# Shaping a nanobody against bacterial tail protein X

Target, tail protein X: MREGSNLISTYTTISGDMWDLISWKVYGSEKMTRHLQAANPELLKIVIFPAGVVVKCPDIKTEQGEDLPPWMQD

Starting nanobody (VHH): EVQLVESGGGVVQPGGSLRLSCAASGFTSSSYYDYWYRQAAGIERELIATINSDGRPFYVDSVKGRFTISRDNSENTMYLQMNSLRAEDTGLYYCAREVLEEPLPDYWGQGTLVTVSS

Modelled complex:
């Protein structure tokens, strides 16, 4: 079922998480940190996350006029 | 009852190698992240590597090129191959598992000691 054009999921951090690791876990690529940071401007000061921080994870696989890598199309 | 058990720690000279193992038992999920953390005396525990259930690894910069995380699913065991060891790598090494399908807390092993000294 492929529904919702504005789905926003969340990720709750573990101790030692970093922006690139979260990107790797959420999007399958450590290269998508800008999308996470844009959705979470209040968290930009954090370099090494404690456990329990909720990070908004925008859906970058939906139609936004951007080319997506093949592994991100689903 | 779920369990993670680390092994393979020991004393080694700088430049040496060790291979750590983390044996998992009792887990039924096929969707998880496995982690290696380390903790030196007086320092907060730090995440150093992770591997997902599909075998895709991630490393922090301080260990890239020196450490390799891997998994043998037939034995439910995760490994950390540590090469080019430095005194700064000394500490207790823990494995941990985050089960994605369940709201249960993370699971931790008891740690294995690695000492790098000349």
């Amino acid at each position: 079922m492929r529904e919702g054009s504005n789905l926003i999921s969340t990720y709750t951090t573990i101790s030692g998480d970093m922006w690139d690791l979260i990107s790797w876990k959420v999007y399958g690529s450590e290269k998508m940190t800008r999308h996470l940071q844009a959705a979470n401007p209040e968290l930009l000061k954090i370099v090494i996350f404690p456990a329990g921080v909720v990070v908004k994870c925008p859906d970058i696989k939906t139609e936004q006029g951007e080319d997506l890598p093949p592994w991100m199309q689903d | 009852e779920v369990q993670l058990v680390e092994s393979g720690g020991g004393v080694v000279q700088p430049g040496g190698s060790l291979r750590l193992s983390c044996a998992a038992s009792g887990f039924t999920s096929s969707s998880y992240y496995d982690y290696w953390y380390r903790q030196a005396a007086g320092i907060e525990r730090e995440l150093i590597a992770t591997i997902n259930s599909d075998g895709r690894p991630f490393y922090v910069d301080s260990v890239k090129g020196r450490f390799t995380i891997s998994r043998d699913n037939s034995e439910n065991t995760m490994y950390l191959q540590m090469n080019s060891l430095r005194a700064e790598d000394t500490g207790l090494y823990y494995c941990a598992r985050e089960v994605l399908e369940e709201p249960l807390p993370d699971y931790w092993g008891q740690g294995t000691l690695v000492t790098v000294s000349s």

The site offers helical residues Asp20, Leu21, Trp24 and Lys25, along with a loop carrying Ile14 and Met18. At the start, the binder's Tyr33, Thr50, Arg56 and Phe58 gather around target Trp24, its Tyr35 lies against target Ile14, and its Glu98 forms a salt bridge with target Lys25.

All structures and outcomes here are computational predictions, not measurements. Residues belong to the binder unless marked as the target's, and numbering is sequential rather than by an antibody scheme. Each round mutates the incumbent, the best design so far.

## The target helix and the neighbouring loop

Round 1. What does Phe58Ile + Asp106Asn do to the starting design?

Prediction: Affinity is expected to be lower, and the start remains the incumbent. Phe58 in CDR2 rests on target Asp20, Leu21 and Trp24, while Asp106 in CDR3 only grazes target Ile14. The variant cannot be placed reliably, so loss of the broad ring is only a plausible cause.

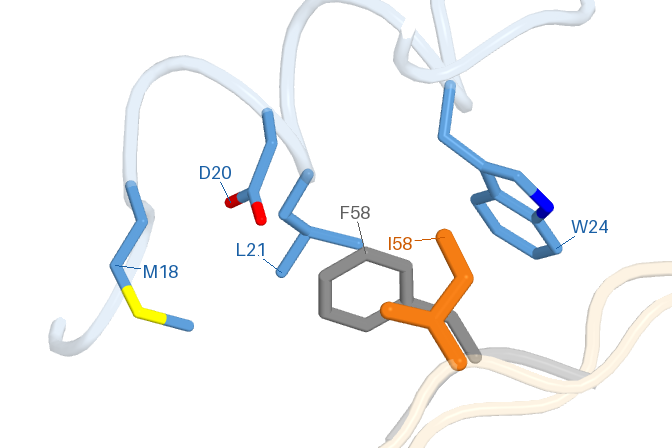
Phe58Ile overlaid on the earlier pose, with the old side chain gray, the new one orange, and target Met18, Asp20, Leu21 and Trp24 blue. Here and below, any dashes link polar atoms that lie close in one sampled model; a bond that most other predictions lack is treated as absent in the text.

Round 2. How does Tyr35His + Pro57Thr fare?

Prediction: The modelled interface improves, and both mutations are kept. His35 in CDR1 still meets target Ile14, though tyrosine's hydrogen bond to target Lys25 is gone. Thr57 gains a backbone hydrogen bond to target Trp24, which proline hardly reaches. Replacing proline frees a backbone NH and relaxes the chain, which may permit this bond.

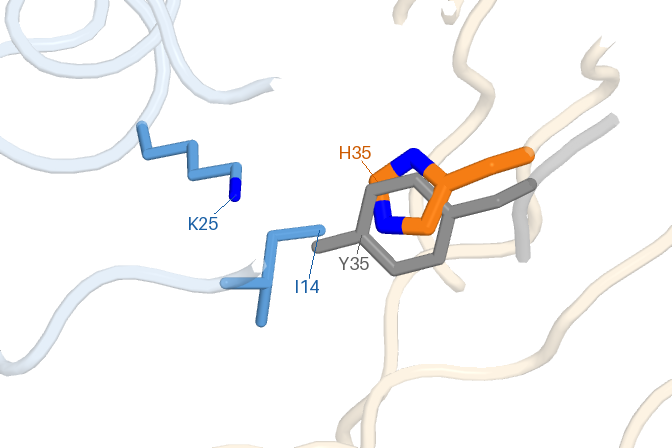
Tyr35His beside target Ile14 and Lys25.

Round 3. What follows from Asn52Arg + Asp106Leu?

Prediction: The pair is predicted to boost binding and is carried forward. Leu106 settles against target Ile14, where aspartate has no lasting contact. Arg52, like asparagine, only brushes target Trp24, and Arg56 slips off that ring. The new hydrophobic pairing seems the likelier contributor.

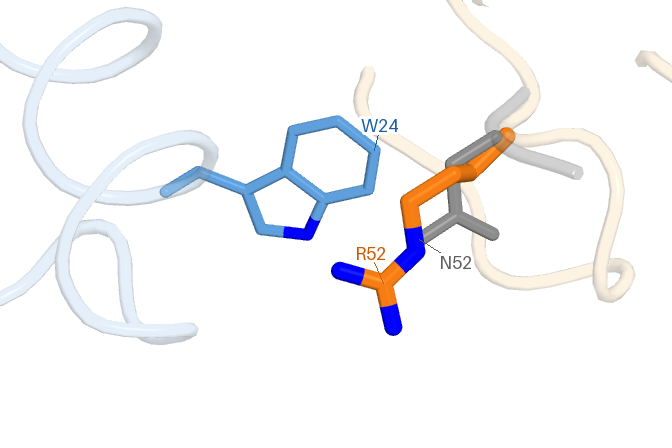
Asn52Arg near target Trp24.

Round 4. What about Tyr33Trp + Arg52Leu + Glu98Lys + Leu106Ile?

Prediction: Modelled binding is much weaker, so the incumbent stands. No dependable pose emerges. Lysine replaces the acidic partner of target Lys25, suggesting charge repulsion, but the other mutations could also disturb packing at target Trp24 and Ile14.

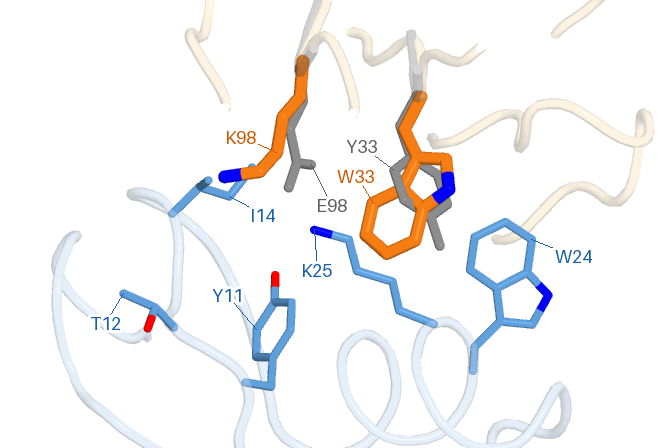
Tyr33Trp and Glu98Lys overlaid on the earlier pose, near target Ile14, Trp24 and Lys25.

Round 5. How does Phe58Val + Leu106Tyr compare?

Prediction: It is expected to reduce affinity sharply and is dropped. Its placement is uncertain. Valine may be too small to span target Asp20, Leu21 and Trp24, and tyrosine may fit poorly in leucine's place against target Ile14.

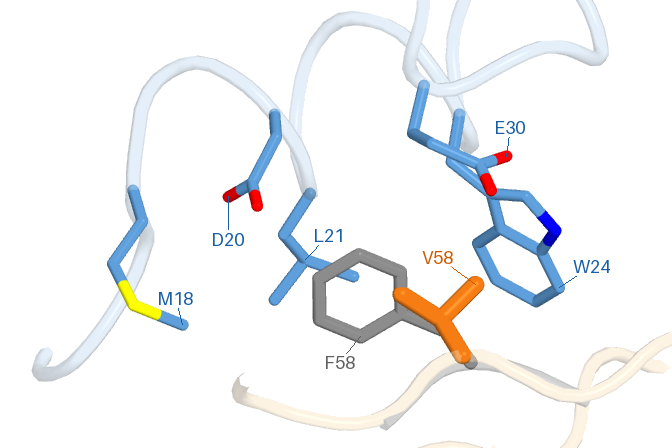
Phe58Val overlaid on the earlier pose, facing target Asp20, Leu21 and Trp24.

## CDR2 and its neighbours around target Trp24

Round 6. What is the effect of Tyr33Phe + His35Tyr + Arg56Gly + Pro105Glu?

Prediction: The modelled interface deteriorates, and the set is discarded. Phe33 preserves the packing on target Trp24 and Lys25. Gly56 gives up arginine's hold on target Gly28, while Arg52 engages target Trp24. Tyr35 again hydrogen-bonds to target Lys25, but Glu98 loses both its salt bridge and its contact with target Ile14. Tyrosine may be competing with glutamate for the lysine.

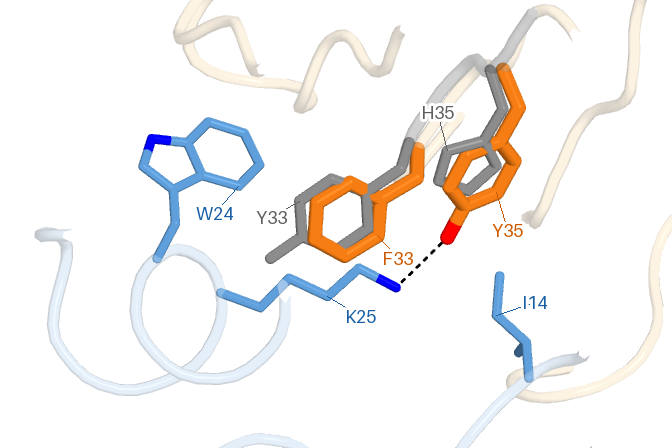
Tyr33Phe and His35Tyr with target Ile14, Trp24 and Lys25.

Round 7. Where does Asp54Ser + Arg56Gly + Leu104Pro + Pro105Lys lead?

Prediction: Computed affinity is higher, making this the incumbent. Pro104 lies against target Thr12 and Ile14, where leucine makes no stable contact. Ser54 just grazes target Asp74, and Lys105 has no regular partner. The bond to target Gly28 goes, but Arg52 now rests on target Trp24 and hydrogen-bonds to its backbone. That shift also accompanies Gly56 in round 6, so glycine may make room for Arg52 without guaranteeing a net gain.

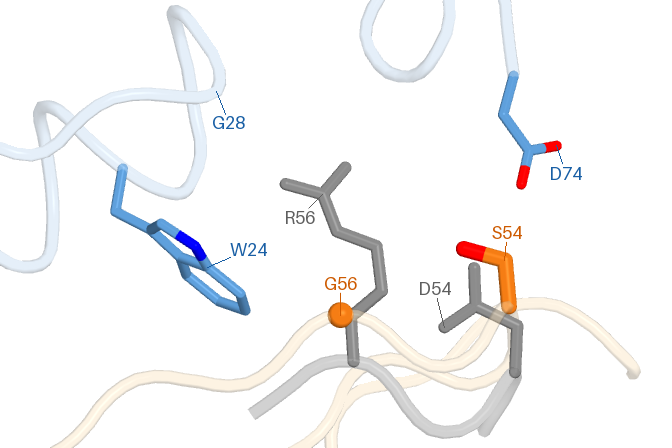
Arg56Gly and Asp54Ser with target Trp24, Gly28 and Asp74.

Round 8. What happens with Arg52Ile + Phe58Tyr?

Prediction: The pair is predicted to diminish binding greatly and is rejected. Tyr58 adds a hydrogen bond to target Asp20 and contact with target Met18. Ile52 still touches target Trp24 but has no polar side chain to bond with its backbone, and Tyr33 and Thr57 lose their hold on that residue. The additions apparently cannot offset this loosening.

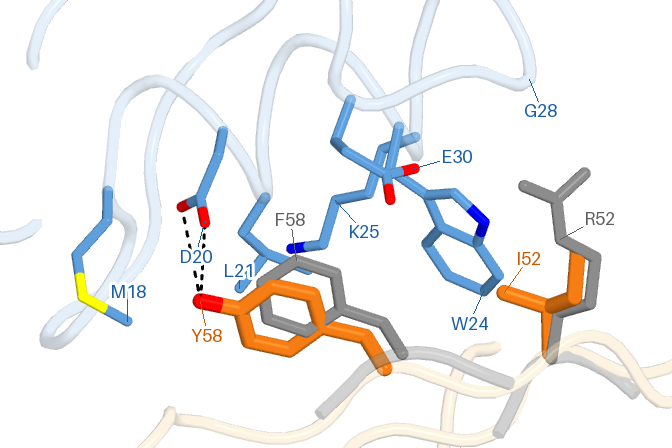
Phe58Tyr and Arg52Ile among target Met18, Asp20, Leu21 and Trp24.

Round 9. How does the design respond to Thr57Phe + Phe58Ile?

Prediction: The modelled interface deteriorates badly, leaving the incumbent in place. Phe57 loses the backbone hydrogen bond to target Trp24. Ile58 retains target Leu21 and Trp24 but trades target Asp20 for Glu30. Together with rounds 1 and 5, this suggests that a flat ring suits the helix better than a branched aliphatic group.

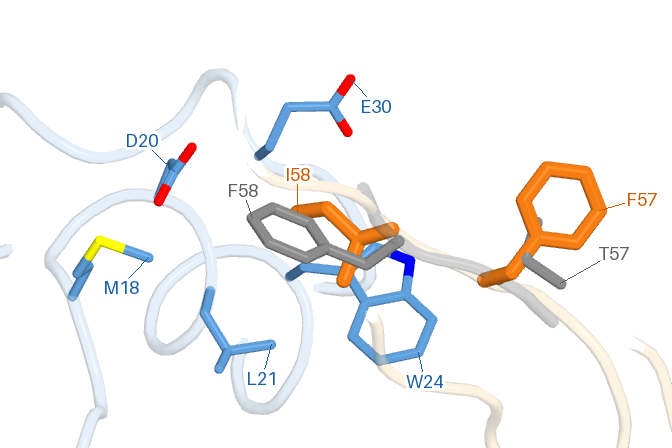
Phe58Ile and Thr57Phe beside target Asp20, Leu21, Trp24 and Glu30.

## CDR3 and the surface from target Ile14 to Lys25

Round 10. What does Glu98Lys + Pro104Ala do?

Prediction: Expected affinity is far lower, and neither mutation stays. With no trustworthy pose, the reason is inferred: lysine would put like charges where the salt bridge to target Lys25 lies, and alanine offers less surface to target Thr12 and Ile14.

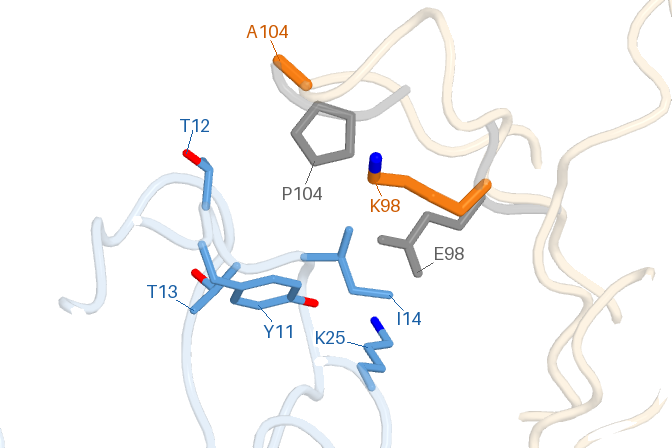
Glu98Lys and Pro104Ala overlaid on the earlier pose, near target Thr12, Ile14 and Lys25.

Round 11. And Glu98Arg + Leu106Ile?

Prediction: Modelled binding is much weaker, so the incumbent holds. The bound arrangement is again unresolved. Isoleucine may alter the fit at target Ile14, but the feature shared with rounds 4 and 10 is a positive charge replacing the partner of target Lys25.

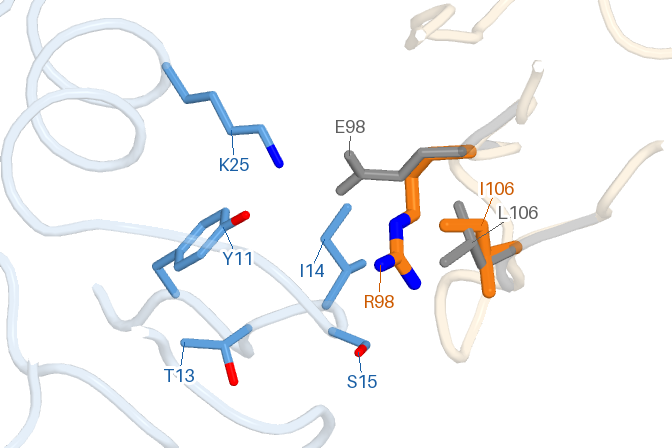
Glu98Arg and Leu106Ile overlaid on the earlier pose, near target Ile14 and Lys25.

Round 12. What comes of Arg52Asn + Leu106Ile?

Prediction: This pair is expected to reduce affinity and is set aside. Ile106 keeps contact with target Ile14. Asn52 touches target Trp24 without arginine's hydrogen bond to its backbone, perhaps because the shorter side chain cannot reach.

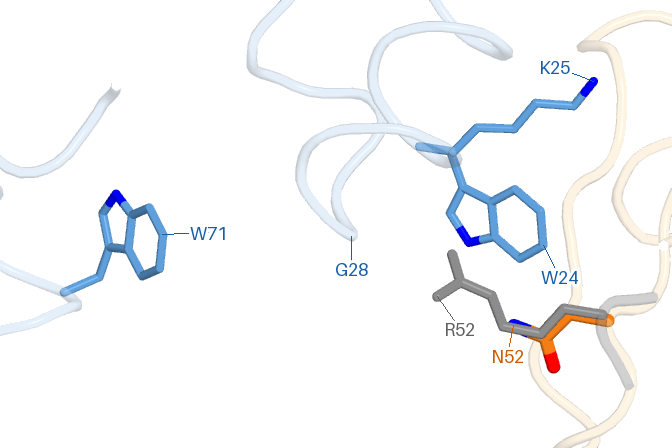
Arg52Asn with target Trp24, Lys25, Gly28 and Trp71.

Round 13. How does Tyr33Arg + Gly56Arg + Thr57Pro + Pro104Leu perform?

Prediction: Computed affinity is far lower, and nothing carries over. The variant finds no reliable pose. Three reversions put the contacts gained at target Trp24, Thr12 and Ile14 at risk, while Arg33 would replace an aromatic ring with a positive charge beside target Lys25.

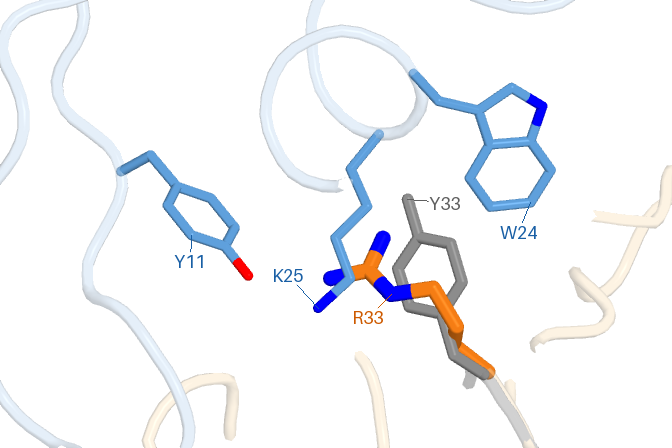
Tyr33Arg overlaid on the earlier pose, with target Tyr11, Trp24 and Lys25.

Round 14. What results from Thr50Asn + Glu98Asp?

Prediction: The mutations are predicted to diminish binding severely and are dropped. The complex cannot be modelled with confidence. Aspartate keeps the charge but may fall short of target Lys25, and the more polar asparagine may suit target Trp24 less than threonine does.

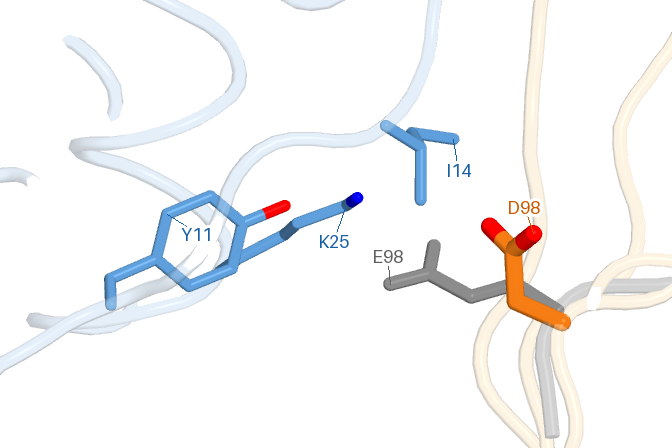
Glu98Asp overlaid on the earlier pose, with target Tyr11, Ile14 and Lys25.

## Packing around target Ile14 and Trp24

Round 15. What does His35Leu + Pro104Asn change?

Prediction: The modelled interface deteriorates markedly, and the incumbent remains. Leu35 scarcely reaches target Ile14, Asn104 keeps only target Thr12, and Leu47 leaves target Met18. Uncovering target Ile14 probably matters, and leucine's greater hydrophobicity does not ensure contact.

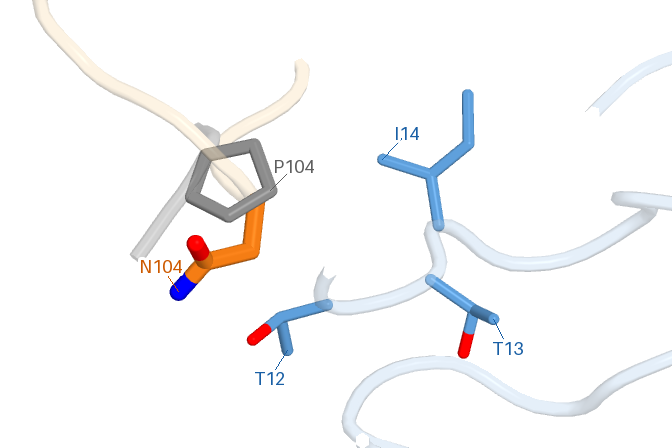
Pro104Asn beside target Thr12, Thr13 and Ile14.

Round 16. How does Tyr33Phe + Arg52Asn turn out?

Prediction: Binding is predicted to be weaker, so neither is adopted. Phe33 covers target Trp24 and Lys25 as tyrosine does. Positions 52 and 57, however, both lose their hydrogen bonds to target Trp24, a plausible source of the decline.

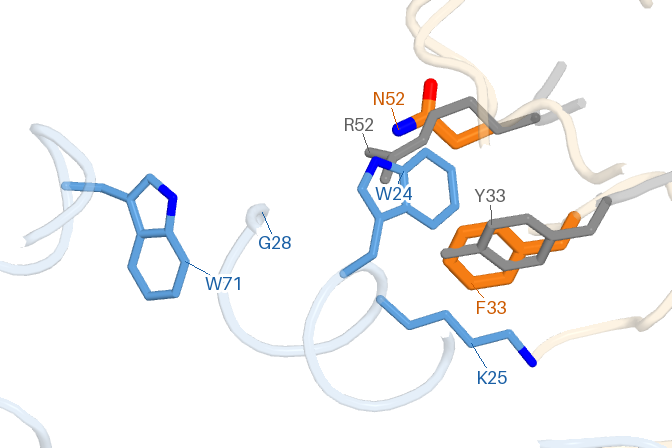
Arg52Asn and Tyr33Phe near target Trp24 and Lys25.

Round 17. What is expected of Arg52Asn + Leu106Ala?

Prediction: Modelled affinity is much lower, and the incumbent is retained. Asn52 again lacks the bond to target Trp24. Ala106 loses target Ile14, and so does Pro104. The drop exceeds that of round 12, which differs only in having Ile106, so a sizeable hydrophobic side chain here appears important.

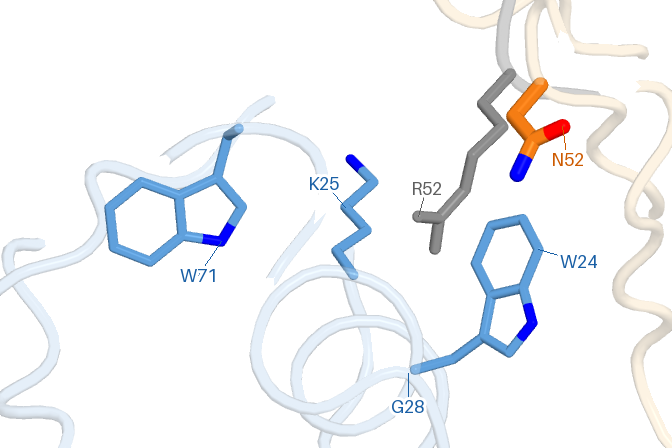
Arg52Asn facing target Trp24, Lys25, Gly28 and Trp71.

## The interface as a whole

The best design comes from round 7 and carries Tyr35His + Asn52Arg + Asp54Ser + Arg56Gly + Pro57Thr + Leu104Pro + Pro105Lys + Asp106Leu. Its predicted binding is far stronger than the start's, with moderate confidence in the modelled interface.

Final sequence: EVQLVESGGGVVQPGGSLRLSCAASGFTSSSYYDHWYRQAAGIERELIATIRSSGGTFYVDSVKGRFTISRDNSENTMYLQMNSLRAEDTGLYYCAREVLEEPPKLYWGQGTLVTVSS

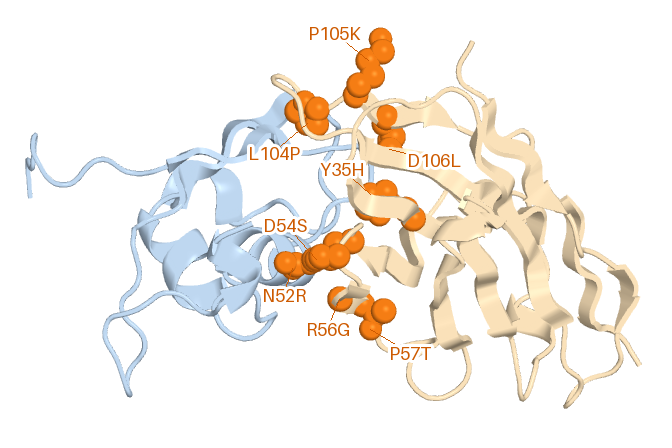
The final complex, with the target pale blue, the binder pale orange and side chains that differ from the start as orange spheres.

The predictions favor a binder that surrounds target Trp24, covers target Ile14 and pairs an acid with target Lys25. Because mutations come in groups, most individual preferences are inferences.

Around target Trp24, they favor an aromatic ring at 33, threonine at 50, phenylalanine at 58, and hydrogen bonds from the long Arg52 side chain and the Thr57 backbone, perhaps helped by glycine at 56. Target Ile14 is best covered by His35, Pro104 and Leu106, and target Lys25 is best met by Glu98. The framework contacts, Tyr37 to the backbone of target Ser15 and Leu47 and Val60 to target Met18, remain untested.

The models argue against a positive charge at 98, branched aliphatic residues at 58, shorter side chains at 52 once arginine's bond has formed, and alanine at 106. They also disfavor gaining a new hydrogen bond at the cost of the salt bridge or the network around target Trp24.